The starting design was an 83-residue minibinder that sat against a MaoC-like domain-containing protein from Streptomycetaceae, using its first helix, its first strand and the loop between them. All structures and binding effects described here are computed predictions, and none was measured.

Target sequence: MSGTPDDGPTPPDLAVGQVLRERRVITAEDITAFADLAGDRGRHHLPDQGRAMAHGLLTASLATKIGGRLNFIARRMGWEFLRPVWSGDTITAEVTVRALHEVRSGTGVEFDIEILNQDGETVLRGDSSGVIRG

Starting design: DLLVLILDVADELGILRFKLEVYREGDNEIAIIETENQTIKIFATKRGINVVRITRDGDKWAYLLRDDAELREFLLRVLREDS

In silico complex, binder last:
């Protein structure tokens, strides 16, 4: 007998409470390459310490990479940008399955998202709901 | 795509702390941007883009924009105070 919100078989790759992780070192070269790909619309930020600031899209992409691997189609995304990410930072995305439920088109999923830097500080907090098609 | 447009503007202006929520409803997109100084609600449809801006003082302004280019220019202007 299951006492969890899921109450039954989970999708093959997911369970409520499961944490999916991606980790990446963000380099100055990554930031330059991203800026070049985006057509130089972002800006390099060269603060007192000689480091560049990562674009918000680059940081967020670490979490959306996880969704892409699951064939997740978001219907709603919420993002809270809390701290800058600098060249040289290691960021870890932690995507937690908050809820699973059956829908006509597949499996409905709700995710909580947190991206932390190497010091354990949250740089981005988010959540998303949508569908994984089977 | 409102997510990409809004994040690109925030990156260009160097806005460090903000909240962004994006919803899809059929062919329409809805976004809510919250910064220390203002809330901007965007309702993008095939016919145009409706924007409601709520300032820190509680004043509410409504705008009708034609397309993504006008939206980008608008956001660059009003979000400058958050940079």

The binder's strand paired with a target strand, with backbone hydrogen bonds running from binder Phe18, Leu20, Val22 and Arg24 to target Phe81, Trp79, Met77 and Arg75, respectively. Between these, binder Lys19 lay against target Glu80, while binder Glu21 and Tyr23 met target Arg76, the glutamate through a salt bridge. From the helix, Leu3 reached target Met77, Leu7 met target Leu57 and Phe81, and Asp11 hydrogen-bonded to the backbone of target Gly56. Each mutant was made from the best design so far, called the template.

The first mutant combined Leu7→Ile, Asp8→Gly and Phe18→Tyr, and binding was expected to increase relative to the starting design. Ile7 kept the contacts with target Leu57 and Phe81 and added Gly56. Asp8 had rested against target Arg41, whereas Gly8 only grazed target Asp40 and Leu57. Tyr18 held target Phe81 as phenylalanine had, through both backbone and ring. The binder's unchanged Asp11 gained hydrogen bonds from its own backbone to target His45 and from its side chain to the backbone of target Leu57. The helix may have settled more snugly, though no single substitution could be credited. This mutant became the template.

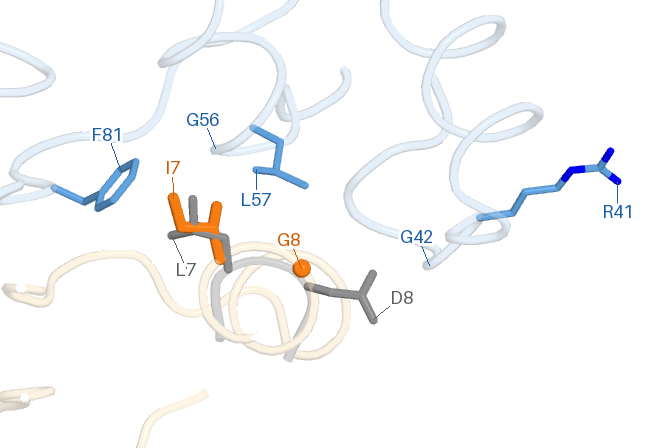
Leu7→Ile and Asp8→Gly are shown near target Arg41, Gly56, Leu57 and Phe81, with old side chains gray, new ones orange and target residues blue. Each close-up shows one of several predicted models, with close polar atoms joined by dashes; a bond that most other predictions lack is treated as absent in the text.

With Ala69→Glu, predicted binding stayed about where it was. Position 69 lay in the binder's second helix, where neither alanine nor glutamate made lasting contact with the target, so the new charge presumably had nothing to act on. The template was kept.

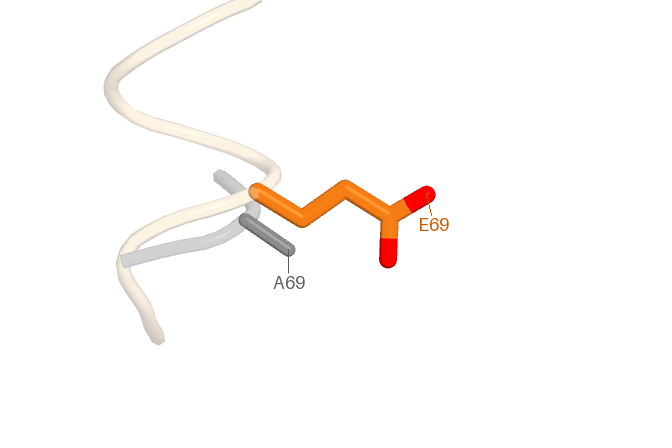
Ala69→Glu is shown with no target residue near enough to draw.

The prediction for Val22→Ile was that it left binding essentially unchanged. Either residue joined the binder's strand to target Met77 through the backbone. Both are β-branched and suit a strand, and the extra carbon apparently found no useful contact. Valine stayed.

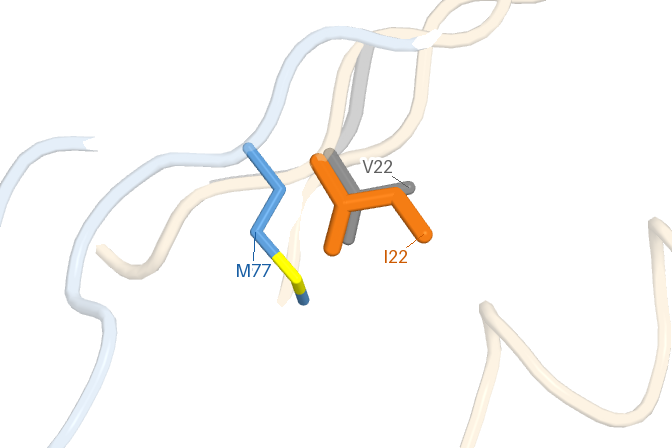
Val22→Ile is shown beside target Met77.

The computed effect of Lys19→Leu, Leu20→Arg and Val22→Asn was a large loss of binding. In the template, these strand residues had touched target Glu80 and paired with target Trp79 and Met77, but the mutant could not be placed reliably on the target. Polar side chains at 20 and 22 may have been poorly suited to that hydrophobic stretch, and leucine at 19 removed a positive charge beside an acidic target residue. These possibilities could not be separated, and the mutant was dropped.

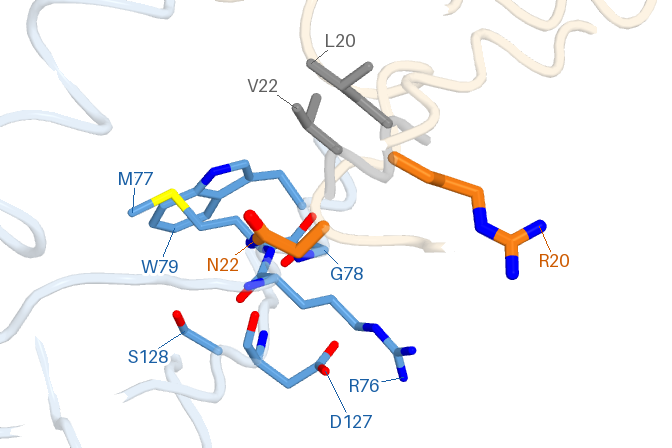
Leu20→Arg and Val22→Asn are overlaid on the template's pose, near target Arg76 to Trp79, Asp127 and Ser128.

As for Leu16→Val, predicted binding improved. In the template, this loop leucine had touched target Met53 and Pro84, and valine touched target Arg83 and Pro84 instead. Because the substitution came alone, the gain belonged to it, perhaps because a compact side chain let the two loops fit together more comfortably. Val16 was carried forward.

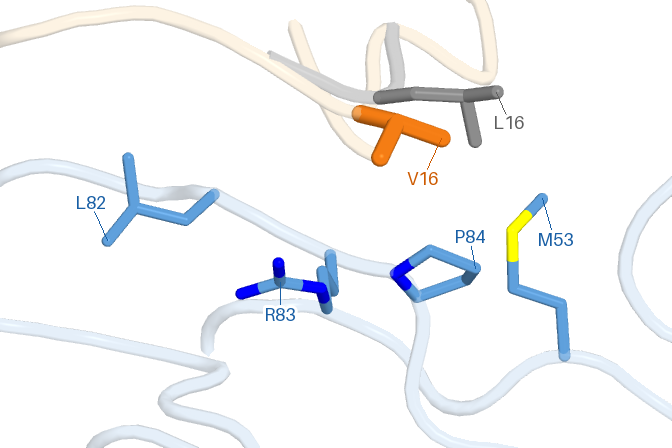
Leu16→Val is shown with target Met53, Leu82, Arg83 and Pro84.

Once Leu3→Met, Arg24→Gln, Asn28→Asp and Trp61→Phe were introduced, binding was expected to increase over the template. Leu3 had reached only target Met77, while the longer, more flexible methionine also reached target Trp79. Gln24 preserved the backbone bond to target Arg75, and positions 28 and 61, in the binder's second and fifth strands, had no lasting target contact before or after. Methionine packs well against aromatic rings, which made it a plausible contributor, although removing a positive charge near target Arg75 could also have helped. All four substitutions entered the template.

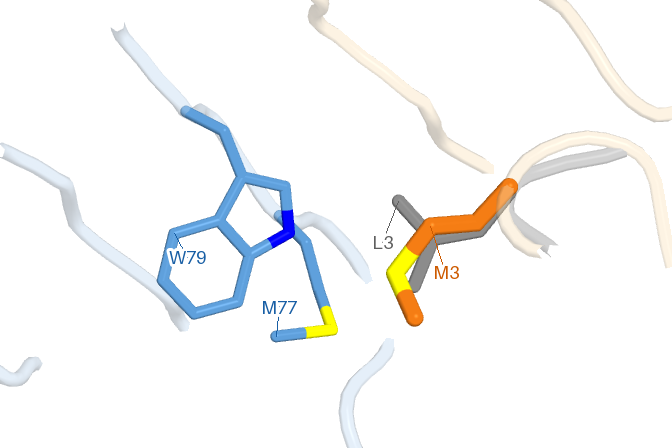
Leu3→Met is shown with target Met77 and Trp79.

With Tyr18→Thr, modelled binding went down sharply. Threonine kept the backbone hydrogen bond to target Phe81 but lost the packing that the tyrosine ring had supplied. Since phenylalanine had also packed there, the likely requirement was an aromatic side chain, and strand pairing alone did not seem to make up for its absence. Tyr18 stayed.

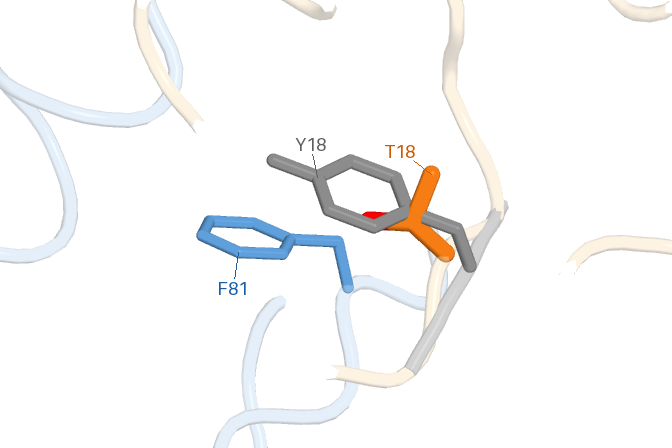
Tyr18→Thr is shown beside target Phe81.

The prediction for Leu20→Ala, Glu21→Asp and Gln24→His was that they greatly weakened binding. Ala20 and His24 retained the backbone bonds to target Trp79 and Arg75. Asp21, however, lost the salt bridge and packing with target Arg76 and merely brushed target Met77 and Gly78. Binder Glu12 also stopped resting against target Asp40. Aspartate has glutamate's charge but is one carbon shorter, so reach may have mattered, as may the hydrophobic bulk lost at 20. None of these substitutions was kept.

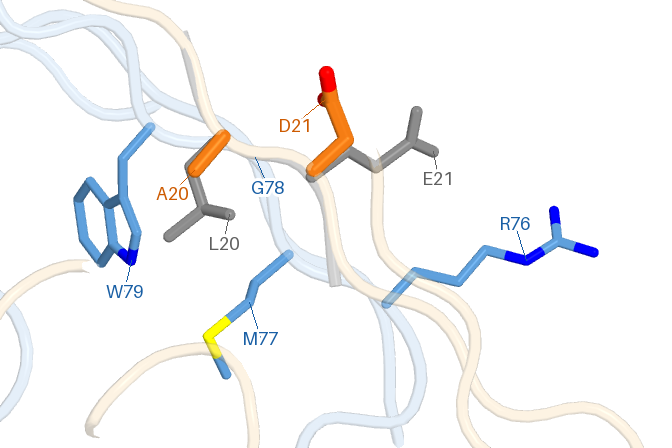
Leu20→Ala and Glu21→Asp are shown with target Arg76, Met77, Gly78 and Trp79.

The effect of Glu12→Gln, Lys19→Asp, Leu20→Ala and Glu21→Leu was a steep fall in predicted binding. No dependable arrangement of the complex emerged, so only the old contacts offered clues. Helix residue Glu12 had met target Asp40 and His44, and Leu20 had paired with target Trp79. Asp19 would have put a negative charge beside target Glu80, and Leu21 could not form the salt bridge to target Arg76. Spoiled charge pairing along the strand was therefore one reasonable explanation, and the template stood.

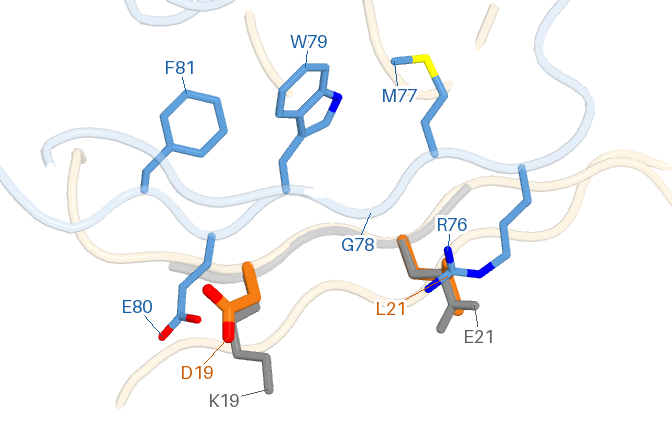
Glu21→Leu and Lys19→Asp are overlaid on the template's pose, along target Arg76 to Phe81.

In the case of Val16→Phe, computed binding was about the same. In the current template, valine touched target Met53, Arg83 and Pro84, and phenylalanine touched the same residues. That a large ring was tolerated argued against reading valine's earlier advantage over leucine as simply a matter of size, and the contacts did not explain the preference. Val16 remained.

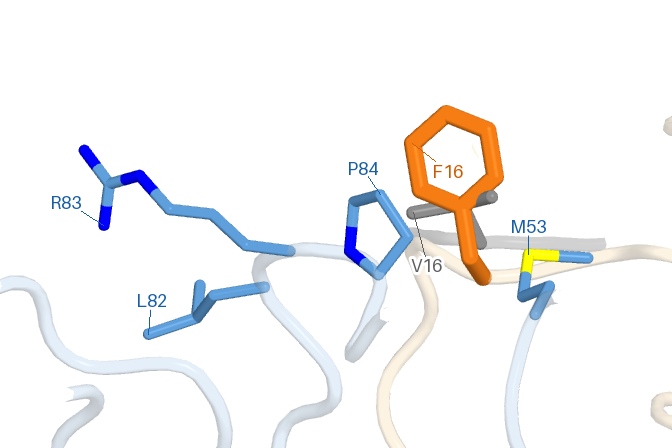
Val16→Phe is shown with target Met53, Leu82, Arg83 and Pro84.

Once Glu12→Gln, Leu65→Lys, Arg80→Ala and Glu81→Ile were made in the binder, binding was expected to stay level with the template. Gln12 lost the packing against target Asp40 but kept the hydrogen bonds to target Asp40 and His44, which came from its backbone. Binder position 65 in the fifth strand and positions 80 and 81 in the second helix stayed out of regular contact. The mutant was not adopted, but it suggested that the strand substitutions had driven the earlier loss involving Gln12.

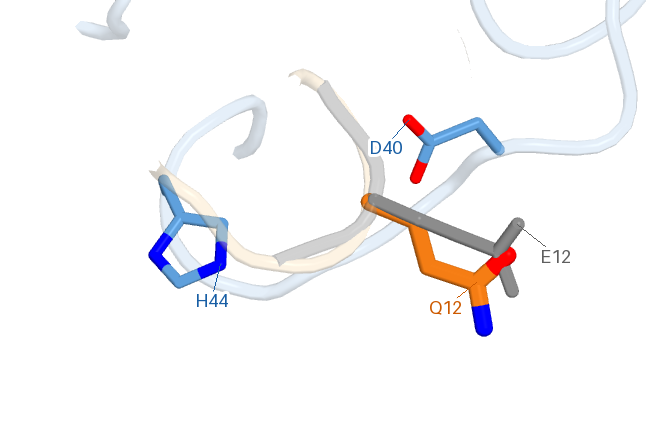
Glu12→Gln is shown with target Asp40 and His44.

With Ala10→Gln, Tyr23→Arg, Glu36→Lys and Thr55→Ser, predicted binding went down. Only position 23 consistently touched the target, while binder positions 10 in the first helix, 36 in a loop and 55 in the fourth strand did so in neither design. Arg23 still lay against target Arg76, but it replaced an aromatic ring, a good partner for arginine, with a like charge. Repulsion was a plausible cause, though indirect effects of the other substitutions remained possible. The template was retained.

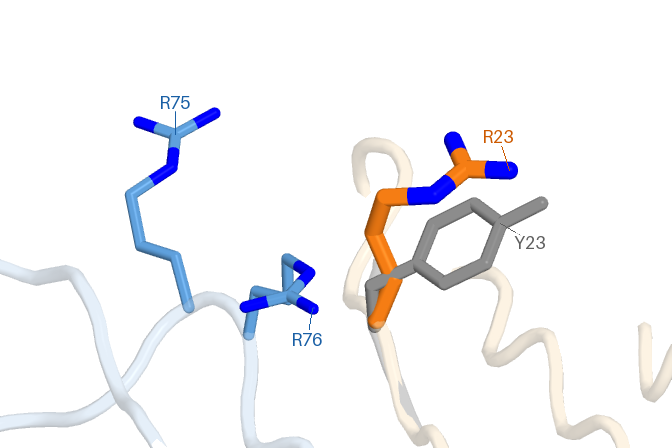
Tyr23→Arg is shown with target Arg75 and Arg76.

The expectation for Met3→Leu, Val4→Tyr, Arg17→Phe and Tyr18→Glu was much weaker binding, and the mutant's position on the target was uncertain. In the template's helix, Met3 had touched target Met77 and Trp79, and Val4 had skimmed target Leu57. Loop residue Arg17 had hydrogen-bonded to the backbone of target Leu82, which a phenylalanine side chain cannot do. Glu18 removed the ring beside target Phe81, as threonine had, so it was a likely contributor, but not an isolated one. The mutant was set aside.

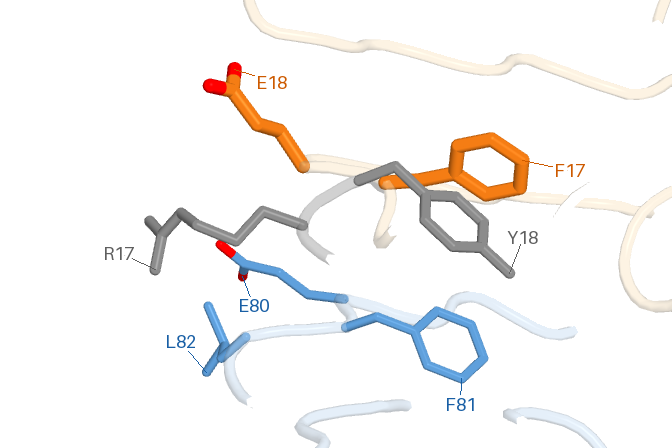
Tyr18→Glu and Arg17→Phe are overlaid on the template's pose, near target Glu80, Phe81 and Leu82.

The modelled effect of Met3→Leu, Ile7→Phe and Val22→Leu was greatly reduced binding. Leu3 kept target Met77 but lost Trp79, and Leu22 kept the backbone bond to target Met77. Phe7 still met target Leu57 and Phe81, giving up Gly56 while reaching Ala60 and Trp79. New contacts need not mean a better fit, and the ring may have crowded the helix against the target, although the two leucines could have shared the cost. The template was unchanged.

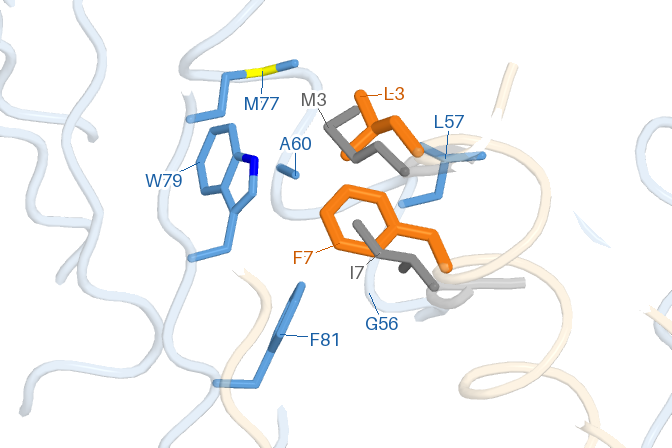
Ile7→Phe and Met3→Leu are shown with target Gly56, Leu57, Ala60, Met77, Trp79 and Phe81.

As for Asp11→His, Glu12→Lys, Lys19→Leu and Leu20→Tyr, predicted binding suffered severely, and no trustworthy placement was found. Asp11 had nestled against target His55 and hydrogen-bonded to the backbone of target Gly56 and Leu57, a role well suited to a small carboxylate and probably less so to histidine. Lys12 reversed the charge beside target Asp40 and His44, Leu19 removed the charge facing target Glu80, and Tyr20 added bulk where the strand paired with target Trp79. Any of these might have contributed, and none was kept.

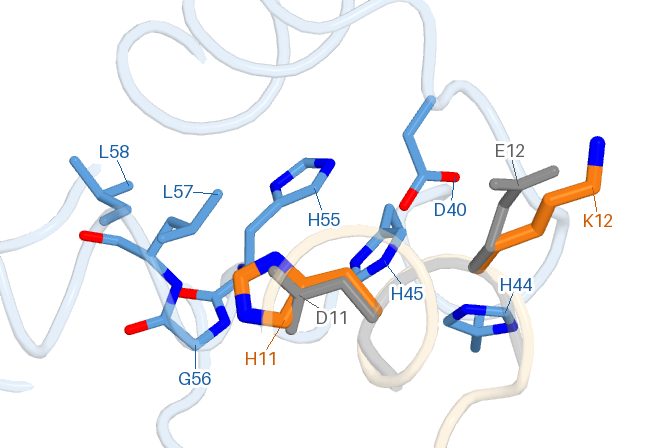
Asp11→His and Glu12→Lys are overlaid on the template's pose, near target Asp40, His44, His45 and His55 to Leu58.

Once Leu13→Met was made, binding was expected to remain comparable to the template. Both side chains at this first-helix position made only glancing contact with target His44, so the exchange apparently mattered little. Leucine stayed.

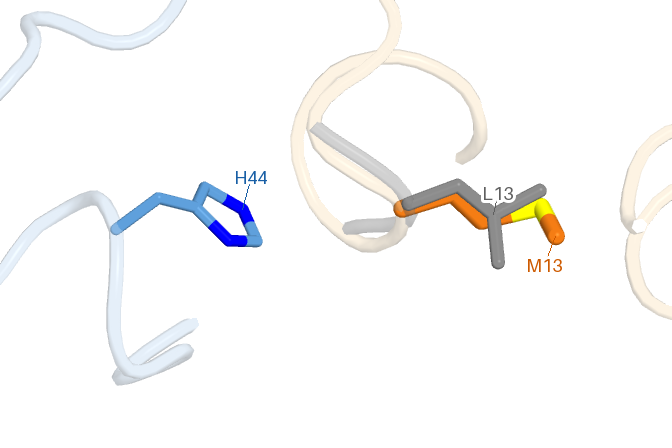
Leu13→Met is shown beside target His44.

The best design overall carried Leu3→Met, Leu7→Ile, Asp8→Gly, Leu16→Val, Phe18→Tyr, Arg24→Gln, Asn28→Asp and Trp61→Phe. It was predicted to bind far better than the starting design, and its interface was modelled with confidence.

Final design: DLMVLIIGVADELGIVRYKLEVYQEGDDEIAIIETENQTIKIFATKRGINVVRITRDGDKFAYLLRDDAELREFLLRVLREDS

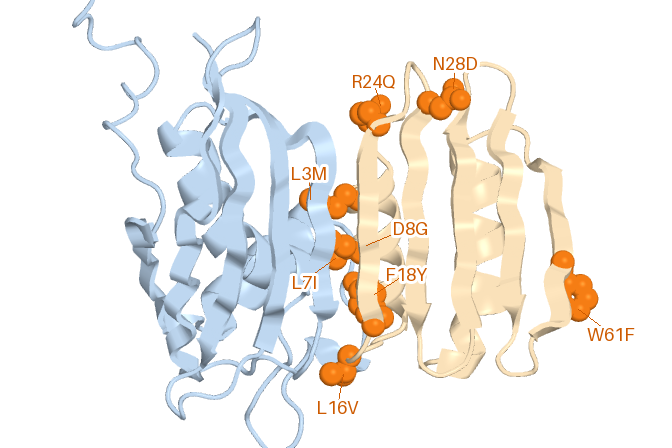
The whole final complex is shown with the target pale blue, the binder pale orange and side chains that differ from the start as orange spheres.

Against this target, the predictions favored a binder strand paired through positions 18, 20, 22 and 24 with the target's Arg75 to Phe81 stretch. The clearest side-chain preference was for an aromatic ring at 18, while valine and isoleucine served equally at 22. Combined substitutions also pointed, less firmly, to leucine at 20, lysine at 19 facing target Glu80, and glutamate at 21 with tyrosine at 23 beside target Arg76. In the helix, the favored design had a flexible methionine at 3, a medium-sized isoleucine at 7, glycine at 8 and an aspartate at 11 that bonded to the target's backbone. In the loop, valine or phenylalanine suited 16, next to a hydrogen-bonding arginine at 17.

The predictions argued most directly against removing the ring at 18. They also disfavored mutants that included polar residues at 20 and 22, a shortened or uncharged side chain at 21, like charges opposite target Arg76 or Glu80, a bulky ring at 7, or the loss of binder Asp11.